# A nanobody against a putative quinol monooxygenase

A proline sits in a helical stretch of this target, offering a small nonpolar surface among acidic side chains. It belongs to a putative quinol monooxygenase from Acuticoccus, and the binder that covers it is a nanobody. The structures and outcomes described here all come from computation, with no experimental measurement behind them.

The target sequence, possibly a single domain of the protein: MPKVAILPIFELRPGCRPDFVARVKRQRDDTLREEPGCLRFDVLEPDIASDRVVLYEVYETQDDLDRHRETAHYASFREDTDPLVQSVDRSVFTVLD

The starting nanobody: EVQLVESGGGLVRAGGSLRLSCAASLRISSDSIRHVGWFRQDPGKEREFVAAINWRRGTTSYPDSVKGRFTISKDNARNAVYLQMNNLKPEDTAVYYCAVALKRNGGYPTFDYWGQGTQVTVSS

Predicted starting complex, target first:
């Protein structure tokens, strides 16, 4: 089965970037520690000054991504950060070998 | 239909304080609320996030521009939400709106209901 990637692009509310970055780094650490199916989780910042943060996540299977979104640590991350987020643009990708 | 009404705005000198209140015309069930927030808007600009409180957990969020000066709180007995604004600055002058985000399945939530706004004016 092919690996699955997501590339969420967060548009953050003004002045919320430092708190969002701190919290999403903990989410990264929790995900990598608790989910063997999470193969990669990077927190990226754009080259230009902006209120954007990008994540690059790779999962072994689609089922692993689905389970990720059902975890308690993911729910906690969402509750802490949803007010900080203006919008999210995301798509699911299949990793080509 | 839920209607939200803000009160407590007015004219205040820089360094002063105001307390805004938010009330619903219909009772909002605590089971349906995810967040309550405060926003502000200058004429011709988009609304700026000011504060939010997670209804279940009571955790609060603020942007850097108001952190340490503003406090969002709720009073379960009165079913009310407040924004305490201290050490006000001329740049805090805006129309202030309360907003309610309801629980949703999937996706990122938006704030679903908005008040009509209350004017806060901070003179130097």
């Amino acid at each position: 089965m092919p690996k699955v990637a997501i590339l969420p692009i967060f548009e953050l509310r003004p002045g919320c970037r430092p708190d969002f970055v701190a919290r999403v780094k903990r989410q990264r650490d929790d995900t990598l520690r608790e989910e063997p199916g999470c193969l990669r989780f990077d927190v990226l910042e754009p080259d230009i000054a902006s209120d954007r943060v990008v994540l690059y996540e790779v999962y072994e299977t689609q089922d692993d991504l689905d389970r990720h979104r059902e975890t308690a640590h993911y729910a906690s991350f969402r509750e802490d950060t949803d007010p900080l987020v203006q919008s999210v643009d995301r798509s699911v990708f299949t990793v080509l070998d | 239909e839920v209607q939200l009404v803000e009160s407590g705005g007015g004219l205040v000198r820089a360094g002063g304080s105001l307390r805004l209140s938010c009330a619903a015309s219909l009772r909002i069930s605590s089971d349906s609320i995810r967040h309550v927030g405060w926003f502000r808007q200058d004429p011709g600009k988009e609304r700026e996030f000011v504060a939010a409180i997670n209804w279940r957990r009571g955790t609060t969020s603020y942007p850097d521009s108001v952190k340490g000066r503003f406090t969002i709180s709720k009073d379960n007995a009165r079913n009310a939400v407040y924004l305490q604004m201290n050490n006000l600055k001329p740049e805090d002058t805006a129309v202030y709106y309360c907003a309610v985000a309801l629980k949703r399945n999937g996706g990122y939530p938006t704030f679903d209901y908005w008040g009509q706004g209350t004017q806060v004016t901070v003179s130097s």

Numbering runs sequentially along each chain and follows no antibody scheme. The proline is target P83, and its acidic neighbors are E79, D80 and D82. In the starting model, binder H35, F49 and A52 rest against P83, while binder R34, R56 and R57 form salt bridges with the acids. Y108, in CDR3, lies against target F10, R78, D82 and V88. The nanobody's framework also reaches the target's R13–G15 loop and D19.

## R104S

R104S, in CDR3, is predicted to stabilize the complex relative to the starting nanobody. Neither side chain holds a steady contact with the target, but nearby interactions change. The backbone hydrogen bond to target R78 passes from binder G107 to G106, and binder Y108 trades target F10 for S87. Binder H35 gains packing on target E79, while binder P109 leaves D82.

The effect is probably indirect, perhaps through the way the loop settles. This mutant becomes the best design so far.

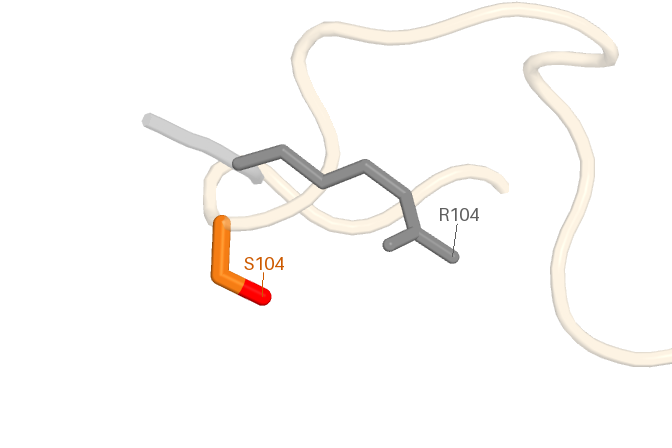
Binder R104S, with no target residue near enough to draw; close-ups show the old side chain in gray, the new in orange and target residues in blue. Each close-up shows one of several predicted models, with close polar atoms joined by dashes; the description keeps to bonds found in a majority of the models.

## P109Q

The CDR3 substitution P109Q is predicted to destabilize the complex compared with the best design so far. The proline only grazes target Q86, whereas glutamine packs against D82. Binder N54 gains a hydrogen bond to target E79, and binder Y108 regains F10 but loses S87 and a hydrogen bond to D82. Proline restricts the backbone, so it may help hold its neighbor Y108 in place. P109 stays.

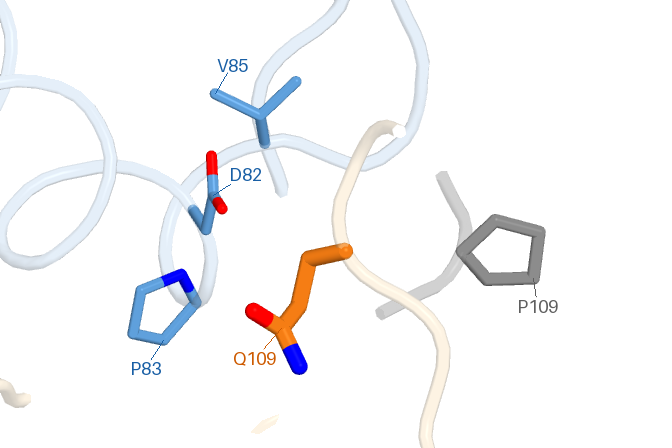
Binder P109Q near target D82, P83 and V85, with the old binder overlaid on the new pose.

## H35Y

With H35Y in CDR1, the prediction is a strongly destabilized complex. The histidine donates a hydrogen bond to the backbone of target E79 and packs against E79 and P83. The tyrosine mutant yields no reliable binding arrangement, so its contacts cannot be interpreted. The larger ring may be hard to accommodate in this particular design, and H35 is kept.

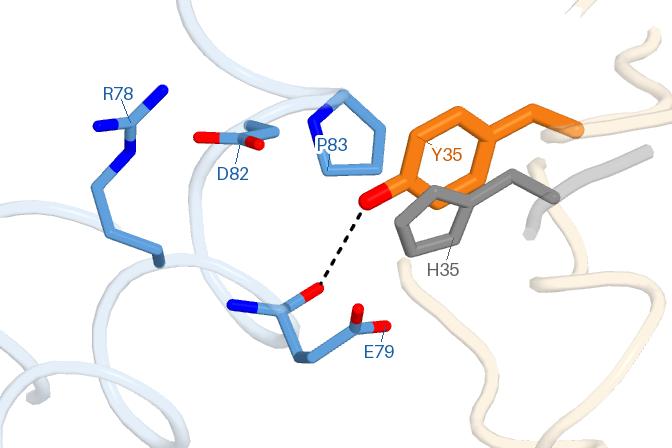
Binder H35Y with target R78, E79, D82 and P83.

## R56Y

R56Y, in CDR2, is also predicted to destabilize the complex severely. The arginine forms a salt bridge with target E79, and with tyrosine the nanobody cannot be placed with confidence. The substitution both removes a charge and adds a rigid ring, and this mutant alone cannot separate those effects. R56 remains.

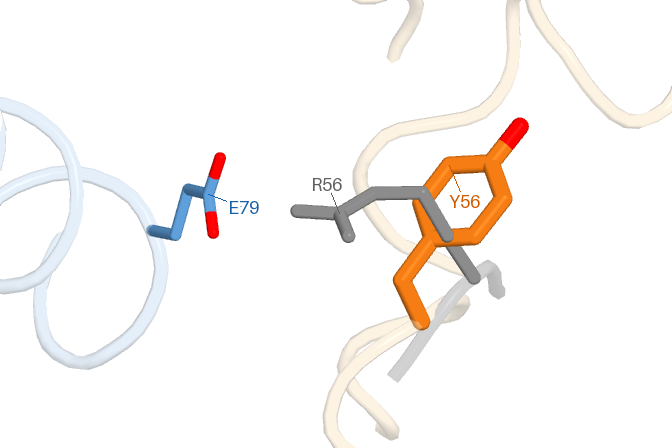
Binder R56Y beside target E79.

## F111R

Replacing CDR3's phenylalanine through F111R is predicted to destabilize the complex greatly. F111 lies against target P83, a natural pairing of an aromatic face with a proline ring. The arginine mutant has no trustworthy pose. A flexible, charged side chain plausibly suits this nonpolar contact poorly, especially with the positive target R13 nearby. The phenylalanine is retained.

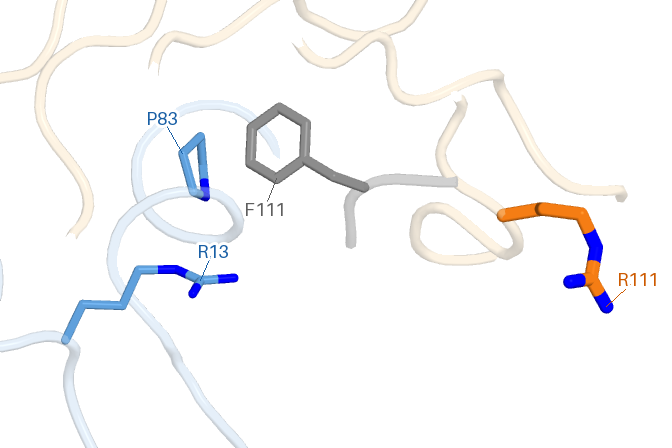
Binder F111R with target R13 and P83, the mutant superimposed on the earlier design's pose.

## R57D

A large destabilization is predicted for R57D in CDR2. The arginine hydrogen-bonds to target S76 and forms salt bridges with E79 and D80. No dependable pose emerges with aspartate. The likely problem is repulsion, since the substitution puts a negative charge in front of acidic side chains. It is not carried forward.

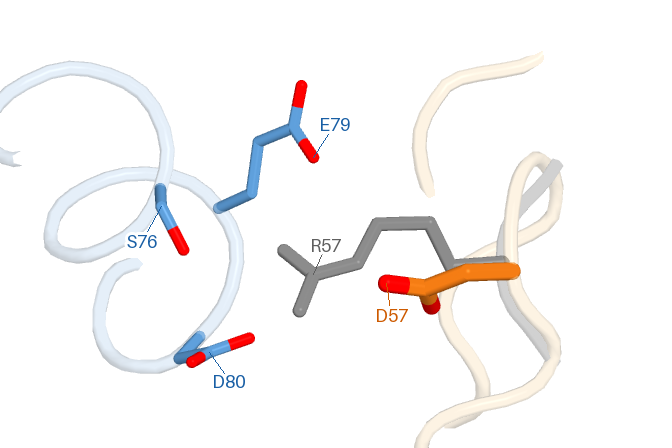
Binder R57D with target S76, E79 and D80, the mutant superimposed on the earlier design's pose.

## H35D

H35D is predicted to destabilize the complex. Aspartate gives up the histidine's hydrogen bond and packing at target E79 and only brushes P83. Binder R57 gains packing on E79, but binder G106 and Y108 lose their contacts with target R78 and S87, respectively. A short carboxylate cannot donate a hydrogen bond and brings negative charge to an acidic surface, either of which could contribute. H35 stays.

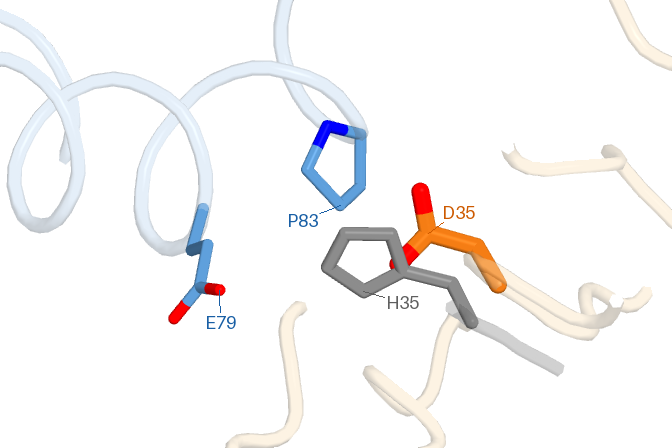
Binder H35D next to target E79 and P83.

## A101M

In CDR3, A101M is predicted to stabilize the complex. Alanine makes no lasting contact with the target, while the longer methionine reaches D82 and packs against it. Binder P109 returns to D82 as well, and binder Y108 adds packing on target F10 and R90. Hydrogen bonds are lost from binder R57 to target S76, from G106 to R78 and from Y108 to D82.

Methionine probably fills unused space, with the improved packing outweighing those losses. R104S+A101M is now the best design so far.

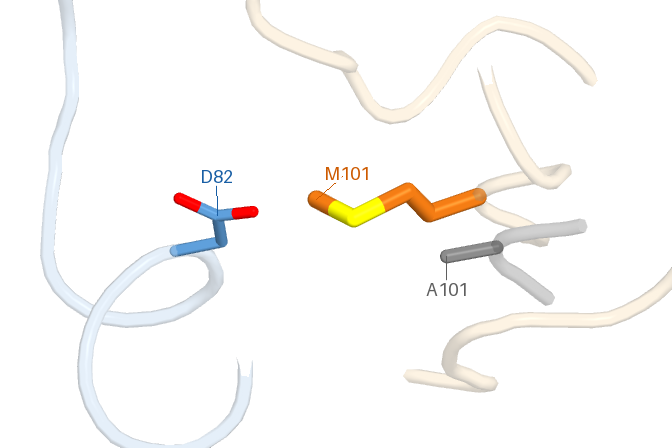
Binder A101M and target D82.

## R34Y

The CDR1 substitution R34Y is predicted to stabilize the complex further. The arginine packs on target E79 and forms a salt bridge with D82, but it also sits close to the like charge of target R78. Tyrosine packs against E79 and D82, and hydrogen-bonds to D82 and the backbone of R78.

A neutral, polar ring seems to suit this mixed-charge spot, engaging the acid without repelling the neighboring arginine. The best design so far becomes R104S+A101M+R34Y.

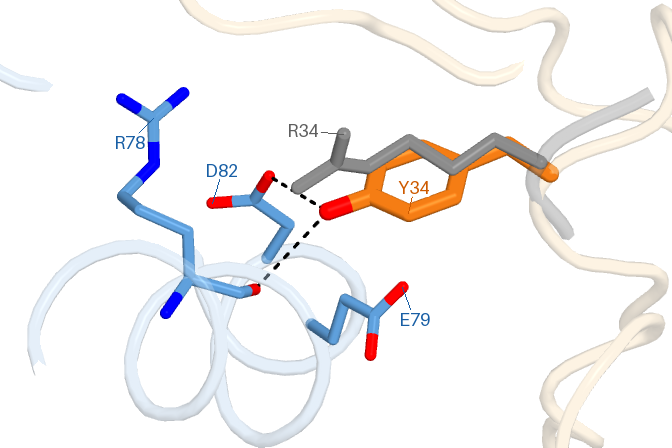
Binder R34Y among target R78, E79 and D82.

## H35Y with M101 and Y34 present

On this background, H35Y is predicted to leave the stability of the complex about the same. Tyrosine reproduces the histidine's hydrogen bond to the backbone of target E79 and its packing on P83. Binder N54 and R57 gain contacts with E79, while binder A52 and F111 lose theirs with P83.

The same substitution was very costly earlier, so its effect evidently depends on the surrounding residues. With no gain here, H35 is kept.

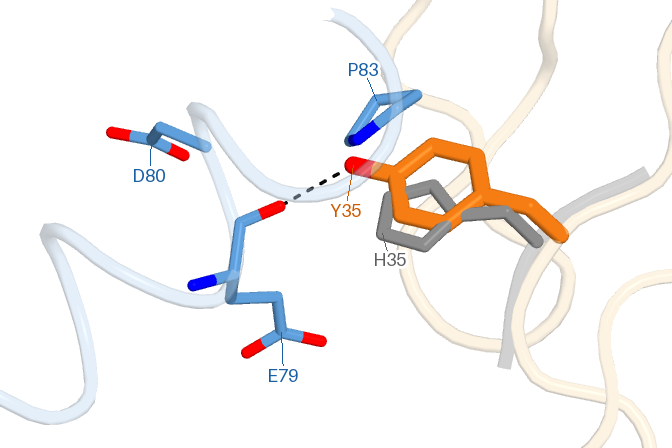
Binder H35Y with target E79, D80 and P83.

## F111I

F111I is predicted to destabilize the complex. In the best design so far, the phenylalanine touches both R13 and P83 of the target, whereas isoleucine keeps no steady contact. Together with F111R, this suggests that the position needs the reach and flat face of a ring, beyond simple hydrophobicity. F111 remains.

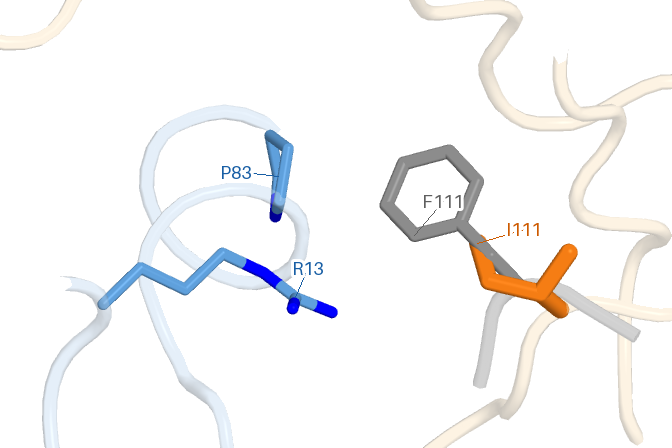
Binder F111I with target R13 and P83.

## S61I

For S61I in CDR2, the prediction is a less stable complex. Serine lightly touches target D80, P83 and L84. Isoleucine packs against L84, and binder H35 gains packing on E79, but the backbone hydrogen bond between binder D64 and target G15 disappears. The added bulk may disturb that nearby framework contact, costing more than the new packing returns. S61 is retained.

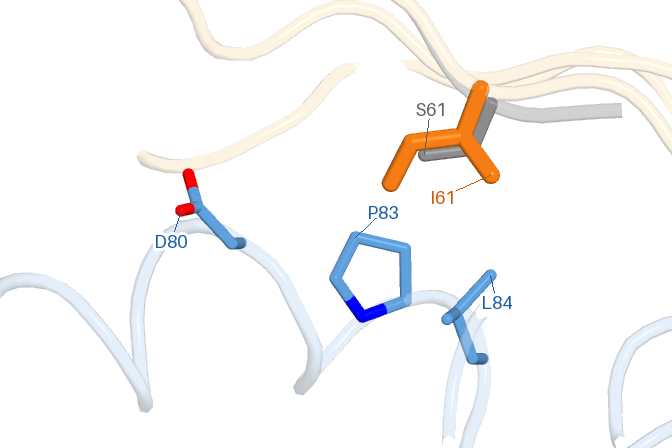
Binder S61I near target D80, P83 and L84.

## Y34F

Y34F is predicted to destabilize the complex sharply. Phenylalanine still packs against target E79 and D82, but the hydrogen bonds to D82 and the R78 backbone are gone. Because the side chains differ only by a hydroxyl, this is a clean comparison, and it points to polar bonding as central to tyrosine's benefit. Y34 stays.

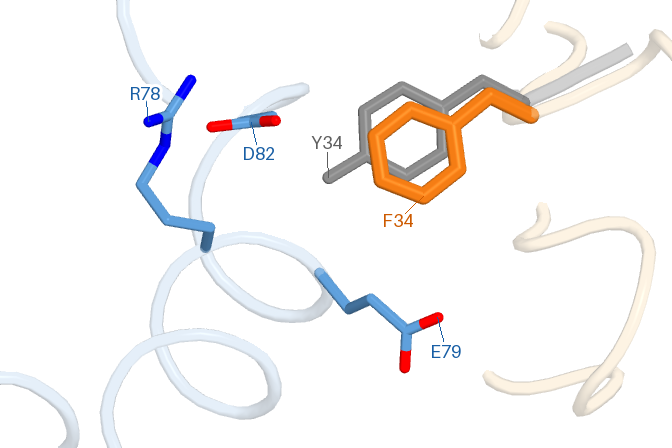
Binder Y34F among target R78, E79 and D82.

## R57S

Little change in stability is predicted for R57S. The salt bridges to target E79 and D80 vanish, and serine puts no steady contact in their place. Those bridges appear dispensable in this design, perhaps because water competes for the charges. The cost of R57D may therefore have come from adding an acid, although it was tested on an earlier background. R57 is left in place.

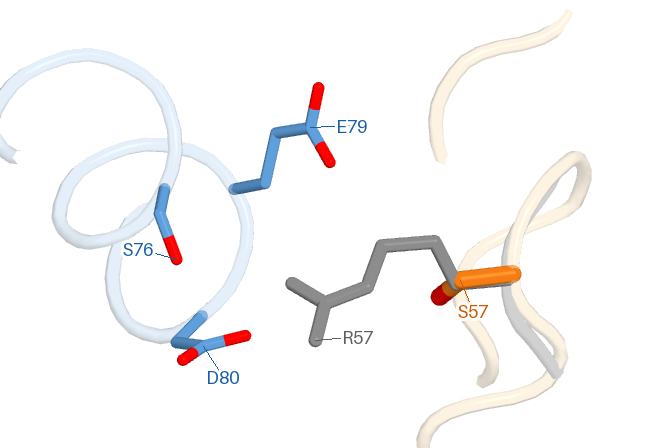
Binder R57S with target S76, E79 and D80.

## N54G

The complex is predicted to be about equally stable with N54G in CDR2. Asparagine only skims target E79, and glycine has no persistent contact, while binder H35 and R57 both gain packing on E79. The asparagine side chain seems to contribute little, but removing it brings no advantage, so it stays.

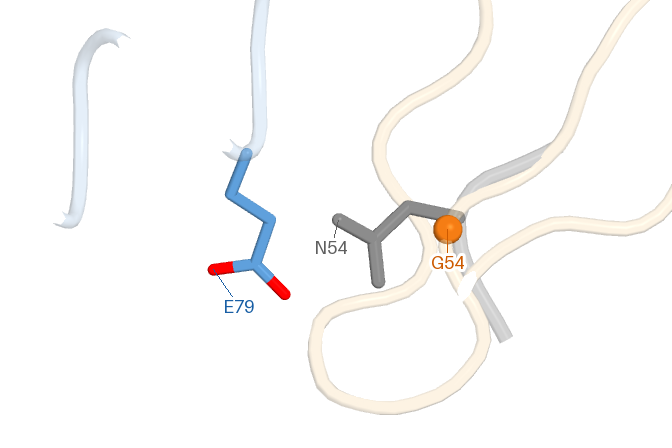
Binder N54G beside target E79.

## R56M

R56M has essentially no predicted effect on stability. Methionine loses the salt bridge to target E79 and makes no lasting contact of its own. Positive charge thus looks optional here. The earlier cost of R56Y may reflect the ring's shape or the different background, and the contacts do not settle which. R56 is kept.

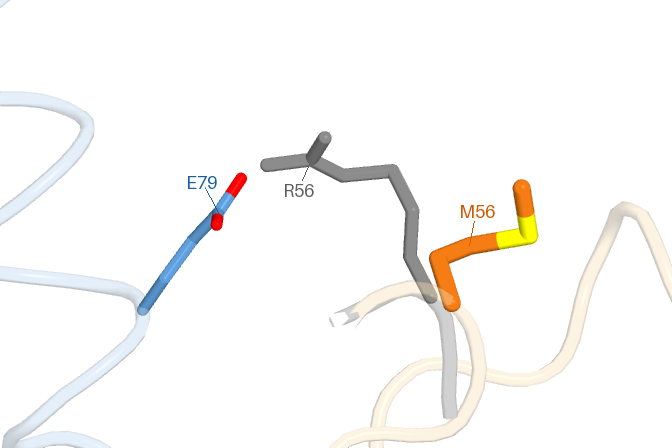
Binder R56M beside target E79.

## S61V

S61V is predicted neither to stabilize nor to destabilize the complex appreciably. Valine turns the serine's glancing contacts with target P83 and L84 into packing, and the bond between binder D64 and target G15 survives. Set beside S61I, this suggests room for a small branched side chain but little more. The serine remains.

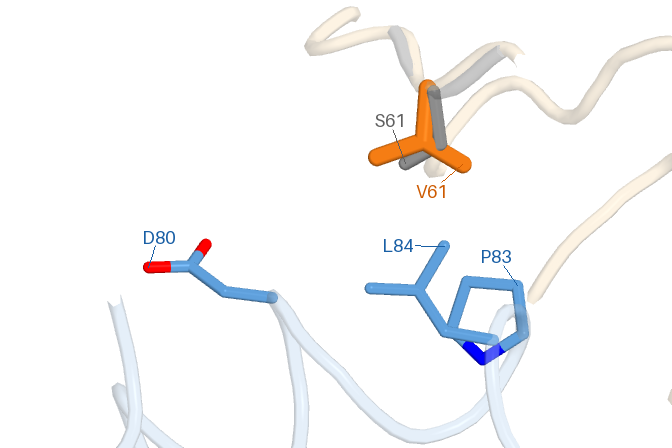
Binder S61V near target D80, P83 and L84.

## H35L

H35L is predicted to destabilize the complex substantially. Leucine still packs on target P83 but cannot hydrogen-bond to the E79 backbone, and the nanobody shifts. Binder Y108 gains a hydrogen bond to target D82, while binder G107, P109 and F111 lose contacts with target R78, D82 and R13, respectively.

The backbone bond probably helps position the whole binder: aspartate and leucine both lose it, whereas tyrosine keeps it on the background where it is tolerated. H35 is retained.

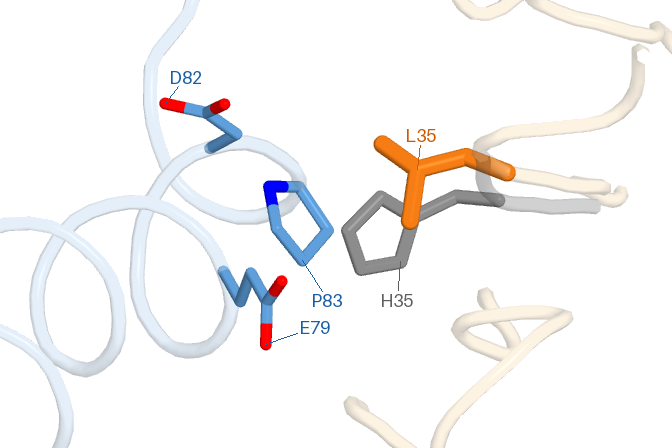
Binder H35L with target E79, D82 and P83.

## The resulting design

The best design overall is R104S+A101M+R34Y. It is predicted to form a far more stable complex than the starting nanobody, with a confidently modelled interface.

Its sequence: EVQLVESGGGLVRAGGSLRLSCAASLRISSDSIYHVGWFRQDPGKEREFVAAINWRRGTTSYPDSVKGRFTISKDNARNAVYLQMNNLKPEDTAVYYCAVMLKSNGGYPTFDYWGQGTQVTVSS

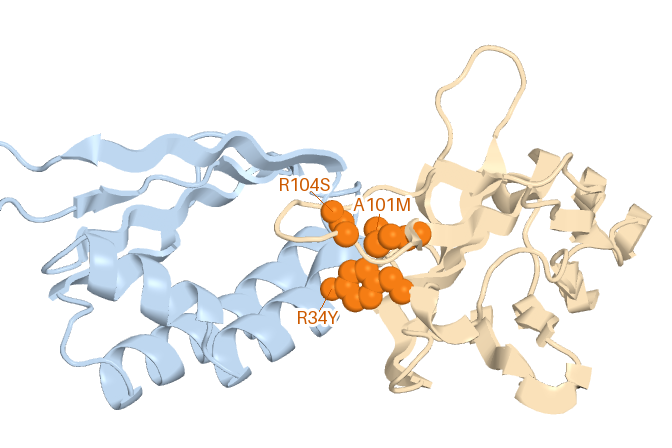
The whole final complex, with the target in pale blue, the binder in pale orange and the side chains that differ from the start as orange spheres.

## What this target wants from a binder

The predictions favor close packing and well-placed hydrogen bonds along the target's R78–P83 stretch. Binder position 34 does best with tyrosine, whose hydroxyl can engage D82 and the R78 backbone. Position 35 favors a ring that donates a hydrogen bond to the E79 backbone while resting on P83. Histidine is the safer choice, since tyrosine is tolerated only in the later design.

In CDR3, the models prefer methionine at 101 against target D82, serine over arginine at 104, proline at 109, and phenylalanine at 111 against target R13 and P83. Binder Y108 and the framework contacts with target R13, G15, C16 and D19 also line the interface, though no substitution tests them directly.

The salt bridges from binder positions 56 and 57 each appear optional in the final design, as does the side chain at 54. The predictions argue against acids at 35 or 57, purely nonpolar replacements at 34 or 35, and loss of the ring at 111. They also disfavor isoleucine at 61 and, at least on the earlier background, tyrosine at 56.